# Reading a Nanobody Interface, One Swap at a Time

The target is the IIA subunit of the glucose-subfamily PTS system from Bacillaceae, a protein that passes on phosphate during bacterial sugar uptake. The binder is a nanobody, a single antibody domain that meets its target mainly through three loops, CDR1 to CDR3.

Target sequence: MFKLFQKKPKEERIFAPVRGQVVAIEEVPDPTFSEKMMGDGIAVKPTEGLLVAPFDGEVVQVFPTKHAIGLRGASGLELLIHIGLETVTLNGEGFETAVKAGDKVKKGDTLITFDLEWIQEKAADSITSIVVTNGEAVHLDKKTSLDAVPGETVVMTAQL

Starting nanobody: EVQLVESGGGLVEAGGSLRLSCVASGLDISYFNMAWFRQVPGQEREFVSHIRSRDGSTYYADSVKGRFTISRDNAKNAMYLQMNELKPDDTAVYYCAAKPRDLGYTEDENGYFFWGQGTQVTVSS

Backbone model:
Amino acid sequence: MFKLFQKKPKEERIFAPVRGQVVAIEEVPDPTFSEKMMGDGIAVKPTEGLLVAPFDGEVVQVFPTKHAIGLRGASGLELLIHIGLETVTLNGEGFETAVKAGDKVKKGDTLITFDLEWIQEKAADSITSIVVTNGEAVHLDKKTSLDAVPGETVVMTAQL
Amino acid sequence: EVQLVESGGGLVEAGGSLRLSCVASGLDISYFNMAWFRQVPGQEREFVSHIRSRDGSTYYADSVKGRFTISRDNAKNAMYLQMNELKPDDTAVYYCAAKPRDLGYTEDENGYFFWGQGTQVTVSS
Repeated sequence: MFKLFQKKPKEERIFAPVRGQVVAIEEVPDPTFSEKMMGDGIAVKPTEGLLVAPFDGEVVQVFPTKHAIGLRGASGLELLIHIGLETVTLNGEGFETAVKAGDKVKKGDTLITFDLEWIQEKAADSITSIVVTNGEAVHLDKKTSLDAVPGETVVMTAQL
Repeated sequence: EVQLVESGGGLVEAGGSLRLSCVASGLDISYFNMAWFRQVPGQEREFVSHIRSRDGSTYYADSVKGRFTISRDNAKNAMYLQMNELKPDDTAVYYCAAKPRDLGYTEDENGYFFWGQGTQVTVSS
């Protein structure tokens, strides 16, 4: 059973989970993210309502209102993807999940679909934050100021 | 780095009072839902109280309702737990915890992202 004893990689590529313009996390209009209280990362201004897995890994948590998801990669890297701002107040309206905690996922697998126009109308912002939550000893190479294709565009590389 | 530091624990006789403090650094508590949990060695952490960021509303476990008061002072980046009418059953290590306001609130310890080191409260009978 070779796969049972595979070594954890020391590097993990993080692909865009959503289509849109990649911006620096500092541009998010919420200090929780822009001041990196939850960790270092990037954000995407989404142009469509599809969130896909940014790497091969495991779903750690889907938040009850389905606007945020926690993932773990093969390296042990943990990622929080938070769709929009103040989107918890929508109480799950406009969000549908395709996964649950414990599920294994491959890069590009659908995680969440969301009604982008509804979020833009009812929430504070649709900007989507992608942050490394266990990255105290992690170096992140980040790529911003580009248009991302979900599951194809590398937006960060973490070196553990 | 986020740090939550509890203080104010100690030994107190039954019927007495203590005030716990939790001071945060590396985060602004005005953007976080804050909570107190407690733990007796060998047991799971037990929810004590929660205070929400958005409206300051509070919630208490039934075992402490009416005796404990949670509060926050955003200017000092601190949360407090006033504990009155203490009972031997209140003996535990008390932890403060935080989660982002936009991720909701919960009595479940697994829903919190940041934890303090704990402060011991011992109530003698």

Residues are numbered sequentially along each chain. The site poses a mixed chemical problem. The target offers greasy surface from Met37, Met38, Phe63, Leu80 and Val88, but two histidines, His67 and His82, sit among it, and the acids Asp30 and Glu86 lie close by. A binder must cover the grease while satisfying the polar groups.

The starting nanobody did this with two loops. In CDR1, Tyr31 lay against the target's Pro31, and Phe32 against Met37 and Met38. In CDR3, Pro100, Leu103, Phe113 and Phe114 covered greasy surface, while Asp102 formed hydrogen bonds around His67, His82 and Glu86.

Every structure and outcome here was computed, scored by a model on its own predicted interface, and nothing was measured. Each round made one or two swaps in the template, the best design so far.

## L103V

Round one replaced Leu103 of CDR3 with valine, and the variant scored far below the template. Leu103 had nestled against the target's Phe63 and His82. The model could not place the valine version with confidence, so there are no new contacts to compare. Valine is greasy too, but smaller, and probably filled this spot less well. Leu103 stayed.

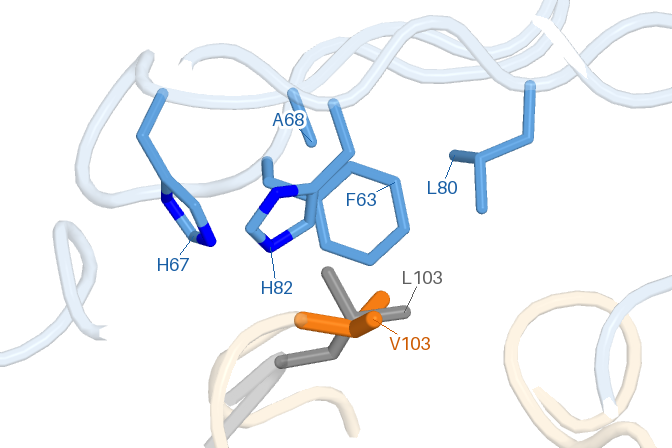
Close-up of L103V, with the old side chain in gray, the new one in orange and target residues including Phe63, Leu80 and His82 in blue. Only one of the repeated predictions is pictured each time, with dashes for its possible hydrogen bonds; only those that persist from model to model count as bonds in the text.

## G104L

Next door in CDR3, Gly104 became leucine. This also scored far below the template. The glycine had made only slight contact with the target's Val88, and the variant gave no trustworthy pose. A likely reason is bulk: glycine has no side chain, and leucine's may have had no room here. The glycine was kept.

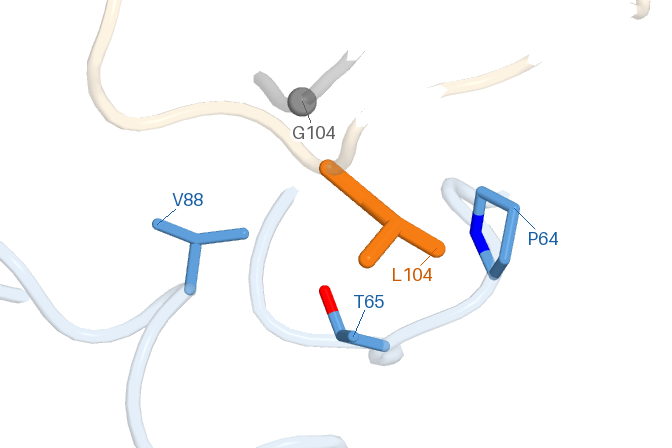
Close-up of G104L, with the target's Pro64, Thr65 and Val88.

## K99Q + N110R

Two CDR3 swaps came together, and the pair scored above the template. Neither Lys99 nor Asn110 had held a steady contact. Afterwards Gln99 only grazed the target's Phe63, while Arg110 lay along Val60, perhaps through the greasy stretch of its long side chain. Elsewhere, Leu103 reached Leu80, Thr106 hydrogen-bonded to Gln61, and the backbone of Asp102 bonded to His82, though Phe114 lost Met38. The round cannot divide the credit between the swaps. Both were carried forward.

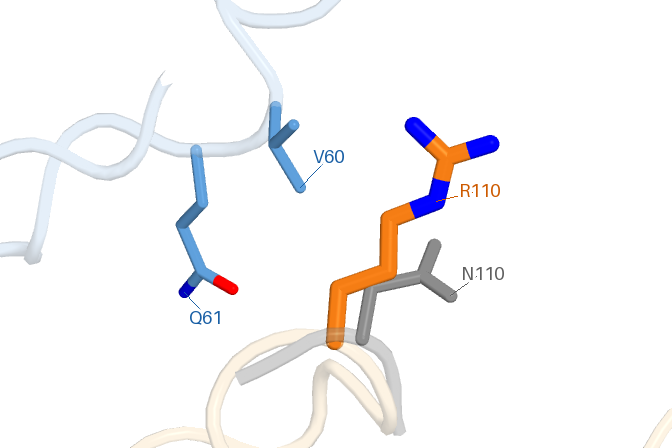
Close-up of N110R, with the old binder laid onto the new pose and the target's Val60 and Gln61 shown.

## D102T

Asp102, the polar hub of CDR3, was changed to threonine, and the result scored level with the template. The aspartate had touched His82, Glu86 and Val88 on the target, with its side chain hydrogen-bonded to His82 and to the backbone of Glu86. Threonine gave up Glu86 and Val88 but gained Thr32 and Phe33. It kept the bond to His82, and the loop's backbone still bonded to His67 and His82. These kept bonds may explain why so little changed. With no gain, the aspartate stayed.

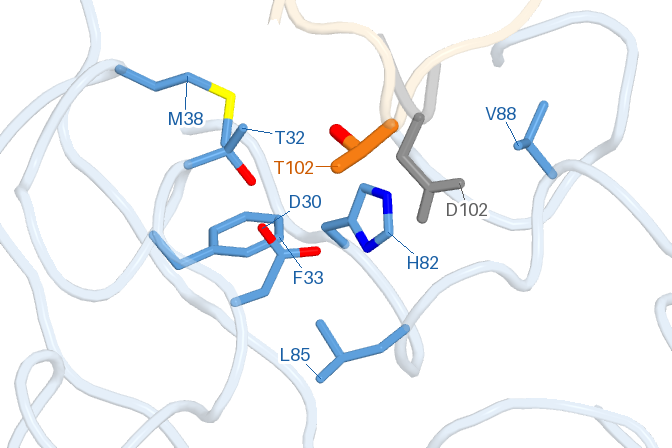
Close-up of D102T, with target residues including Thr32, Phe33, His82 and Val88.

## F32R

In CDR1, Phe32 gave way to arginine, and the variant scored far below the template. The phenylalanine had rested on the target's Met37, and no reliable pose emerged for its replacement. Arginine puts a positive charge where a greasy ring had met a greasy methionine, which is probably a poor exchange. Phe32 remained.

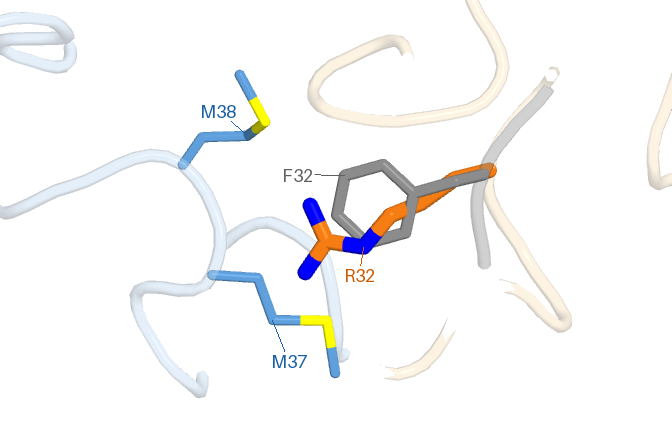
Close-up of F32R, with the variant laid onto the earlier design's pose and the target's Met37 and Met38 shown.

## Y31K

The swap at the neighboring CDR1 position turned Tyr31 into lysine. It, too, scored far below the template. Tyr31 had set its aromatic ring against the target's Pro31, a common and favorable pairing. Lysine has no ring to offer, which may be why the model lost confidence in the pose. The tyrosine was retained.

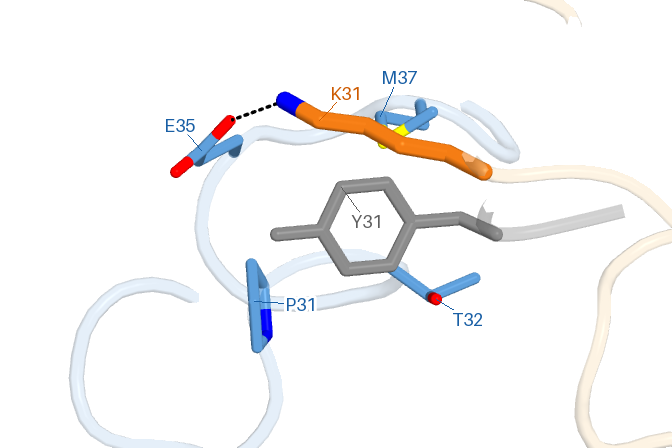
Close-up of Y31K, with the target's Pro31, Thr32, Glu35 and Met37.

## P100F

Back in CDR3, Pro100 was replaced by phenylalanine, and the score fell far below the template's. The proline had sat against the target's Thr32 and Met38. Phenylalanine is greasy as well, so lost greasiness is not an obvious culprit. Its larger size may have been, but without a confident pose that remains a guess. Pro100 was kept.

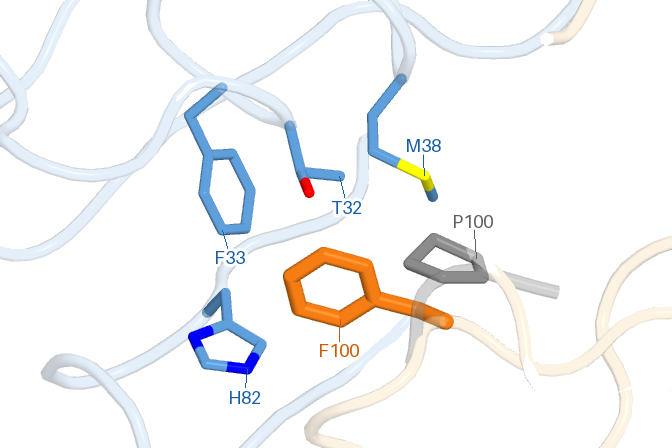
Close-up of P100F, with the target's Thr32, Phe33, Met38 and His82.

## F113G

Phe113, near the end of CDR3, was cut back to glycine. The outcome scored far below the template. The phenylalanine had covered Met38, Phe63 and Thr133 on the target. Glycine has no side chain to cover anything, so the loss of that greasy contact is the likely cause, and the model settled on no clear pose. Phe113 stayed in place.

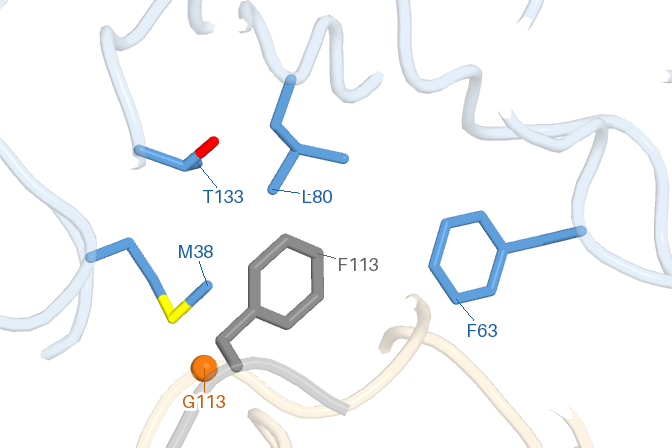
Close-up of F113G, with the target's Met38, Phe63, Leu80 and Thr133.

## D102N

Asparagine took the place of Asp102, matching it closely in size but without the negative charge. It scored about level with the template. Asn102 hydrogen-bonded to the target's Asp30 and Thr32, while the loop's backbone kept its bonds to His67 and His82. In exchange, the contacts with Glu86 and Val88 disappeared, and Phe113 let go of Phe63. New polar bonds probably offset the lost ones. The template was unchanged, aspartate included.

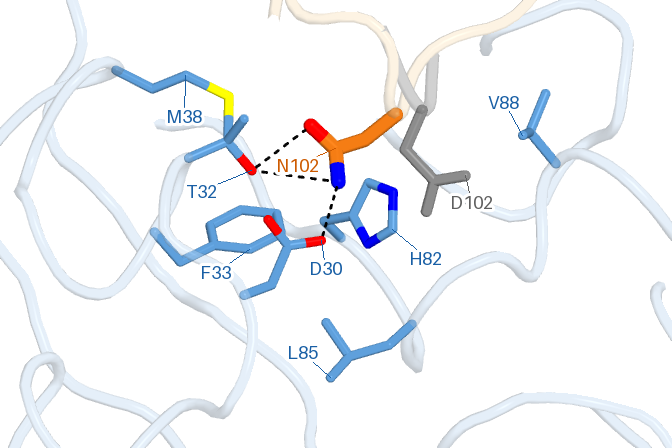
Close-up of D102N, with target residues including Asp30, Thr32, His82 and Val88.

## Y31N + L103Q

This round paired a CDR1 swap with a CDR3 swap, and the double variant scored far below the template. Tyr31 had rested on the target's Pro31, and Leu103 on Phe63, Leu80 and His82. Both replacements are polar and suit greasy surroundings poorly, a plausible reason for the missing confident pose. How much each swap contributed cannot be told. Neither was adopted.

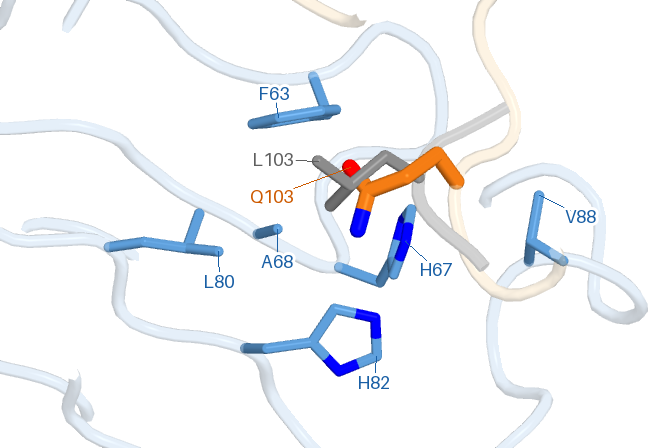
Close-up of L103Q, with target residues including Phe63, His67, Leu80 and His82.

## S53G

Ser53 in CDR2 was changed to glycine, and the variant scored above the template. Neither residue held a steady contact with the target. The one recorded change lay elsewhere, where Phe114 of CDR3 came to rest on Met38. Nothing in the contacts shows how a swap in CDR2 would bring that about, so the gain is largely unexplained. Gly53 joined the template.

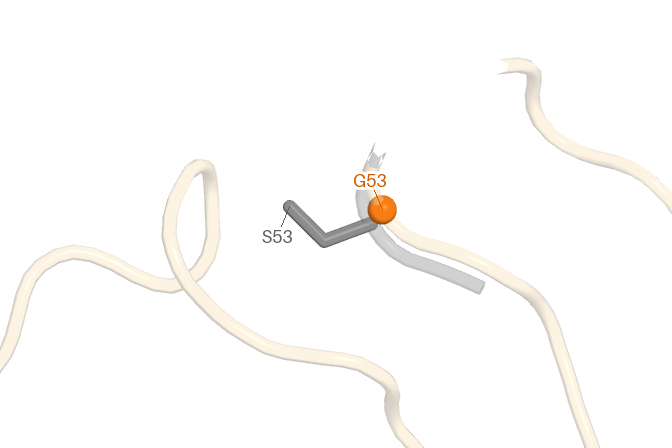
Close-up of S53G, where no target residue is close enough to be drawn.

## D102F + G111S

Two CDR3 residues changed at once, and the pair scored far below the template. Phe102 covered the target's Phe33, Met38, Leu80 and His82, yet the side chain's hydrogen bonds to His82 and the Glu86 backbone were gone. Ser111 touched Phe63, but the backbone bond from position 111 to Gln61 was lost. Pro100, Leu103 and Phe113 each gave up a contact as well. Added grease apparently did not repay the lost polar bonds, though the two swaps cannot be separated. The template kept Asp102 and Gly111.

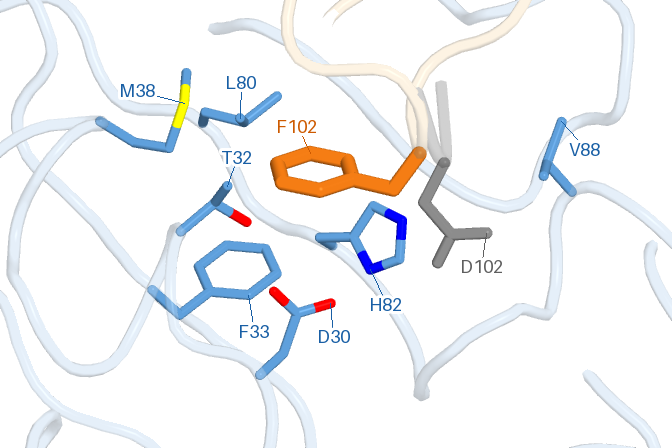
Close-up of D102F, with target residues including Phe33, Met38, Leu80 and His82.

## Y31N + F113S

Asparagine at position 31 was joined by serine at 113, and together they scored below the template. Asn31 held no steady contact, whereas Tyr31 had met the target's Pro31. Ser113 kept Met38 but lost Phe63, Leu80 and Thr133. Two aromatic rings had given way to small polar groups, which probably explains the drop, in shares unknown. Both aromatics stayed.

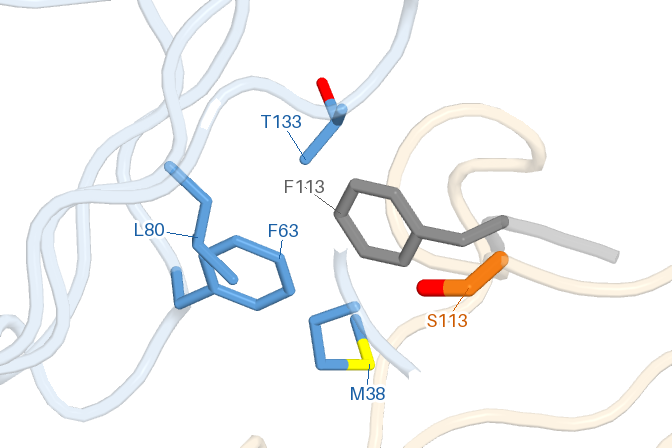
Close-up of F113S, with the target's Met38, Phe63, Leu80 and Thr133.

## F32W + R101D

Tryptophan at 32 and aspartate at 101 were introduced together, and the variant scored far below the template. Trp32 still lay on the target's Met37, and Asp101 still only brushed Val88. The losses were nearby: Tyr31 left Pro31, and Asp102 lost its contacts with Glu86 while sitting close to the like-charged Asp30. Turning a positive residue negative beside an acidic patch may have hurt, but the tryptophan could share the blame. Neither swap was kept.

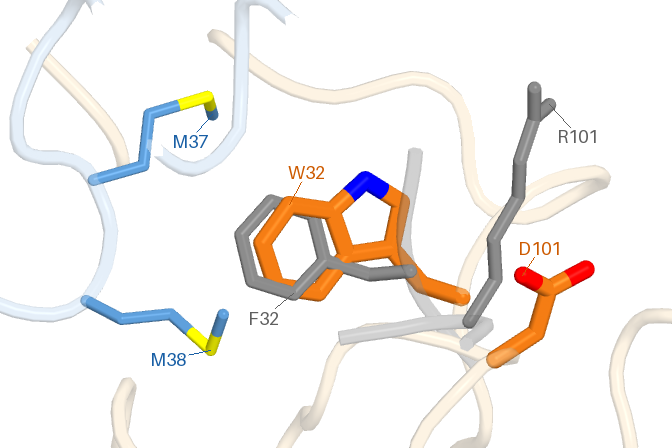
Close-up of F32W and R101D, with the target's Met37 and Met38.

## G111K

Gly111 of CDR3 became lysine, and the result scored far below the template. The glycine's backbone had hydrogen-bonded to the target's Gln61, and the variant found no dependable pose. A long, charged side chain probably fitted badly where there had been none. Gly111 was retained.

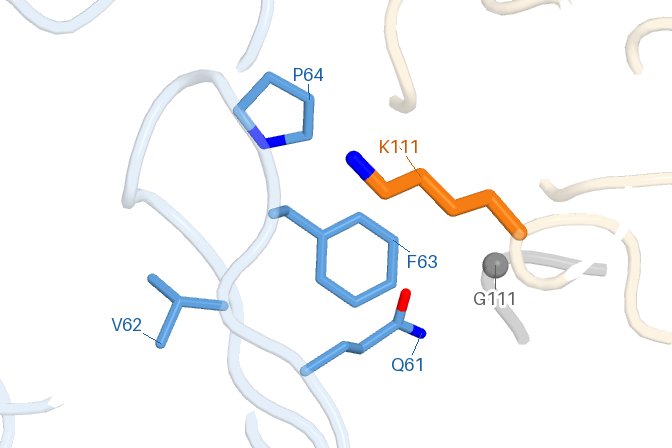
Close-up of G111K, with the target's Gln61, Val62, Phe63 and Pro64.

## R52S

In CDR2, Arg52 was exchanged for serine, and the variant scored above the template. Neither side chain steadily touched the target. The only listed change was a loss, the backbone bond between Gly111 and Gln61, so the contacts do not account for the gain. Ser52 was carried forward.

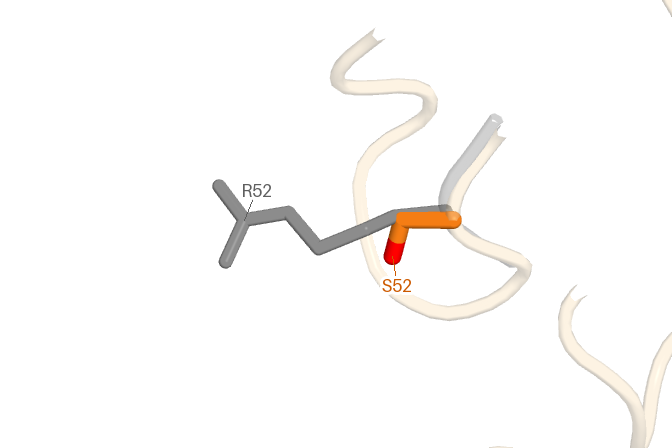
Close-up of R52S, where no target residue is close enough to be drawn.

## The finished design

The best design overall was this last template, carrying K99Q + N110R + S53G + R52S. It scored far above the starting nanobody, and its predicted interface was confident.

Final nanobody: EVQLVESGGGLVEAGGSLRLSCVASGLDISYFNMAWFRQVPGQEREFVSHISGRDGSTYYADSVKGRFTISRDNAKNAMYLQMNELKPDDTAVYYCAAQPRDLGYTEDERGYFFWGQGTQVTVSS

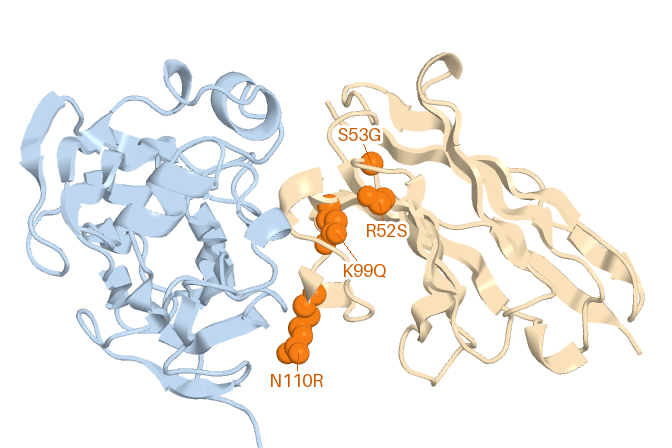
The whole final complex, with the target in pale blue, the binder in pale orange and the side chains that differ from the start as orange spheres.

## What this target wants from a binder

The predictions favor a greasy, well-fitted core with a polar hub inside it. In CDR1, an aromatic at 31 suited the target's Pro31: lysine scored far lower, and asparagine appeared only in losing pairs. Phenylalanine at 32 suited Met37 and Met38. Arginine there scored far lower, while tryptophan was never tested alone.

In CDR3, the predictions favor leucine at 103, against Phe63, Leu80 and His82, where even valine fell short. They also favor phenylalanine at 113, spanning Met38, Phe63, Leu80 and Thr133, and proline at 100, beside Thr32 and Met38. Positions 104 and 111 are best left as glycine, since leucine at the first and lysine at the second scored far lower.

Position 102 was more forgiving. It favored a small polar residue near His67 and His82, and aspartate, asparagine and threonine scored about alike. Phenylalanine fared badly there, though only alongside G111S.

Arginine at 110, lying along Val60, is a promising addition, but it was tested only with K99Q. The CDR2 swaps to Gly53 and Ser52 teach caution of another kind, because both raised the score without touching the target. What to avoid is clearer: charge in place of the CDR1 aromatics, bulk at the glycines, and trimming of the greasy side chains that fill the core.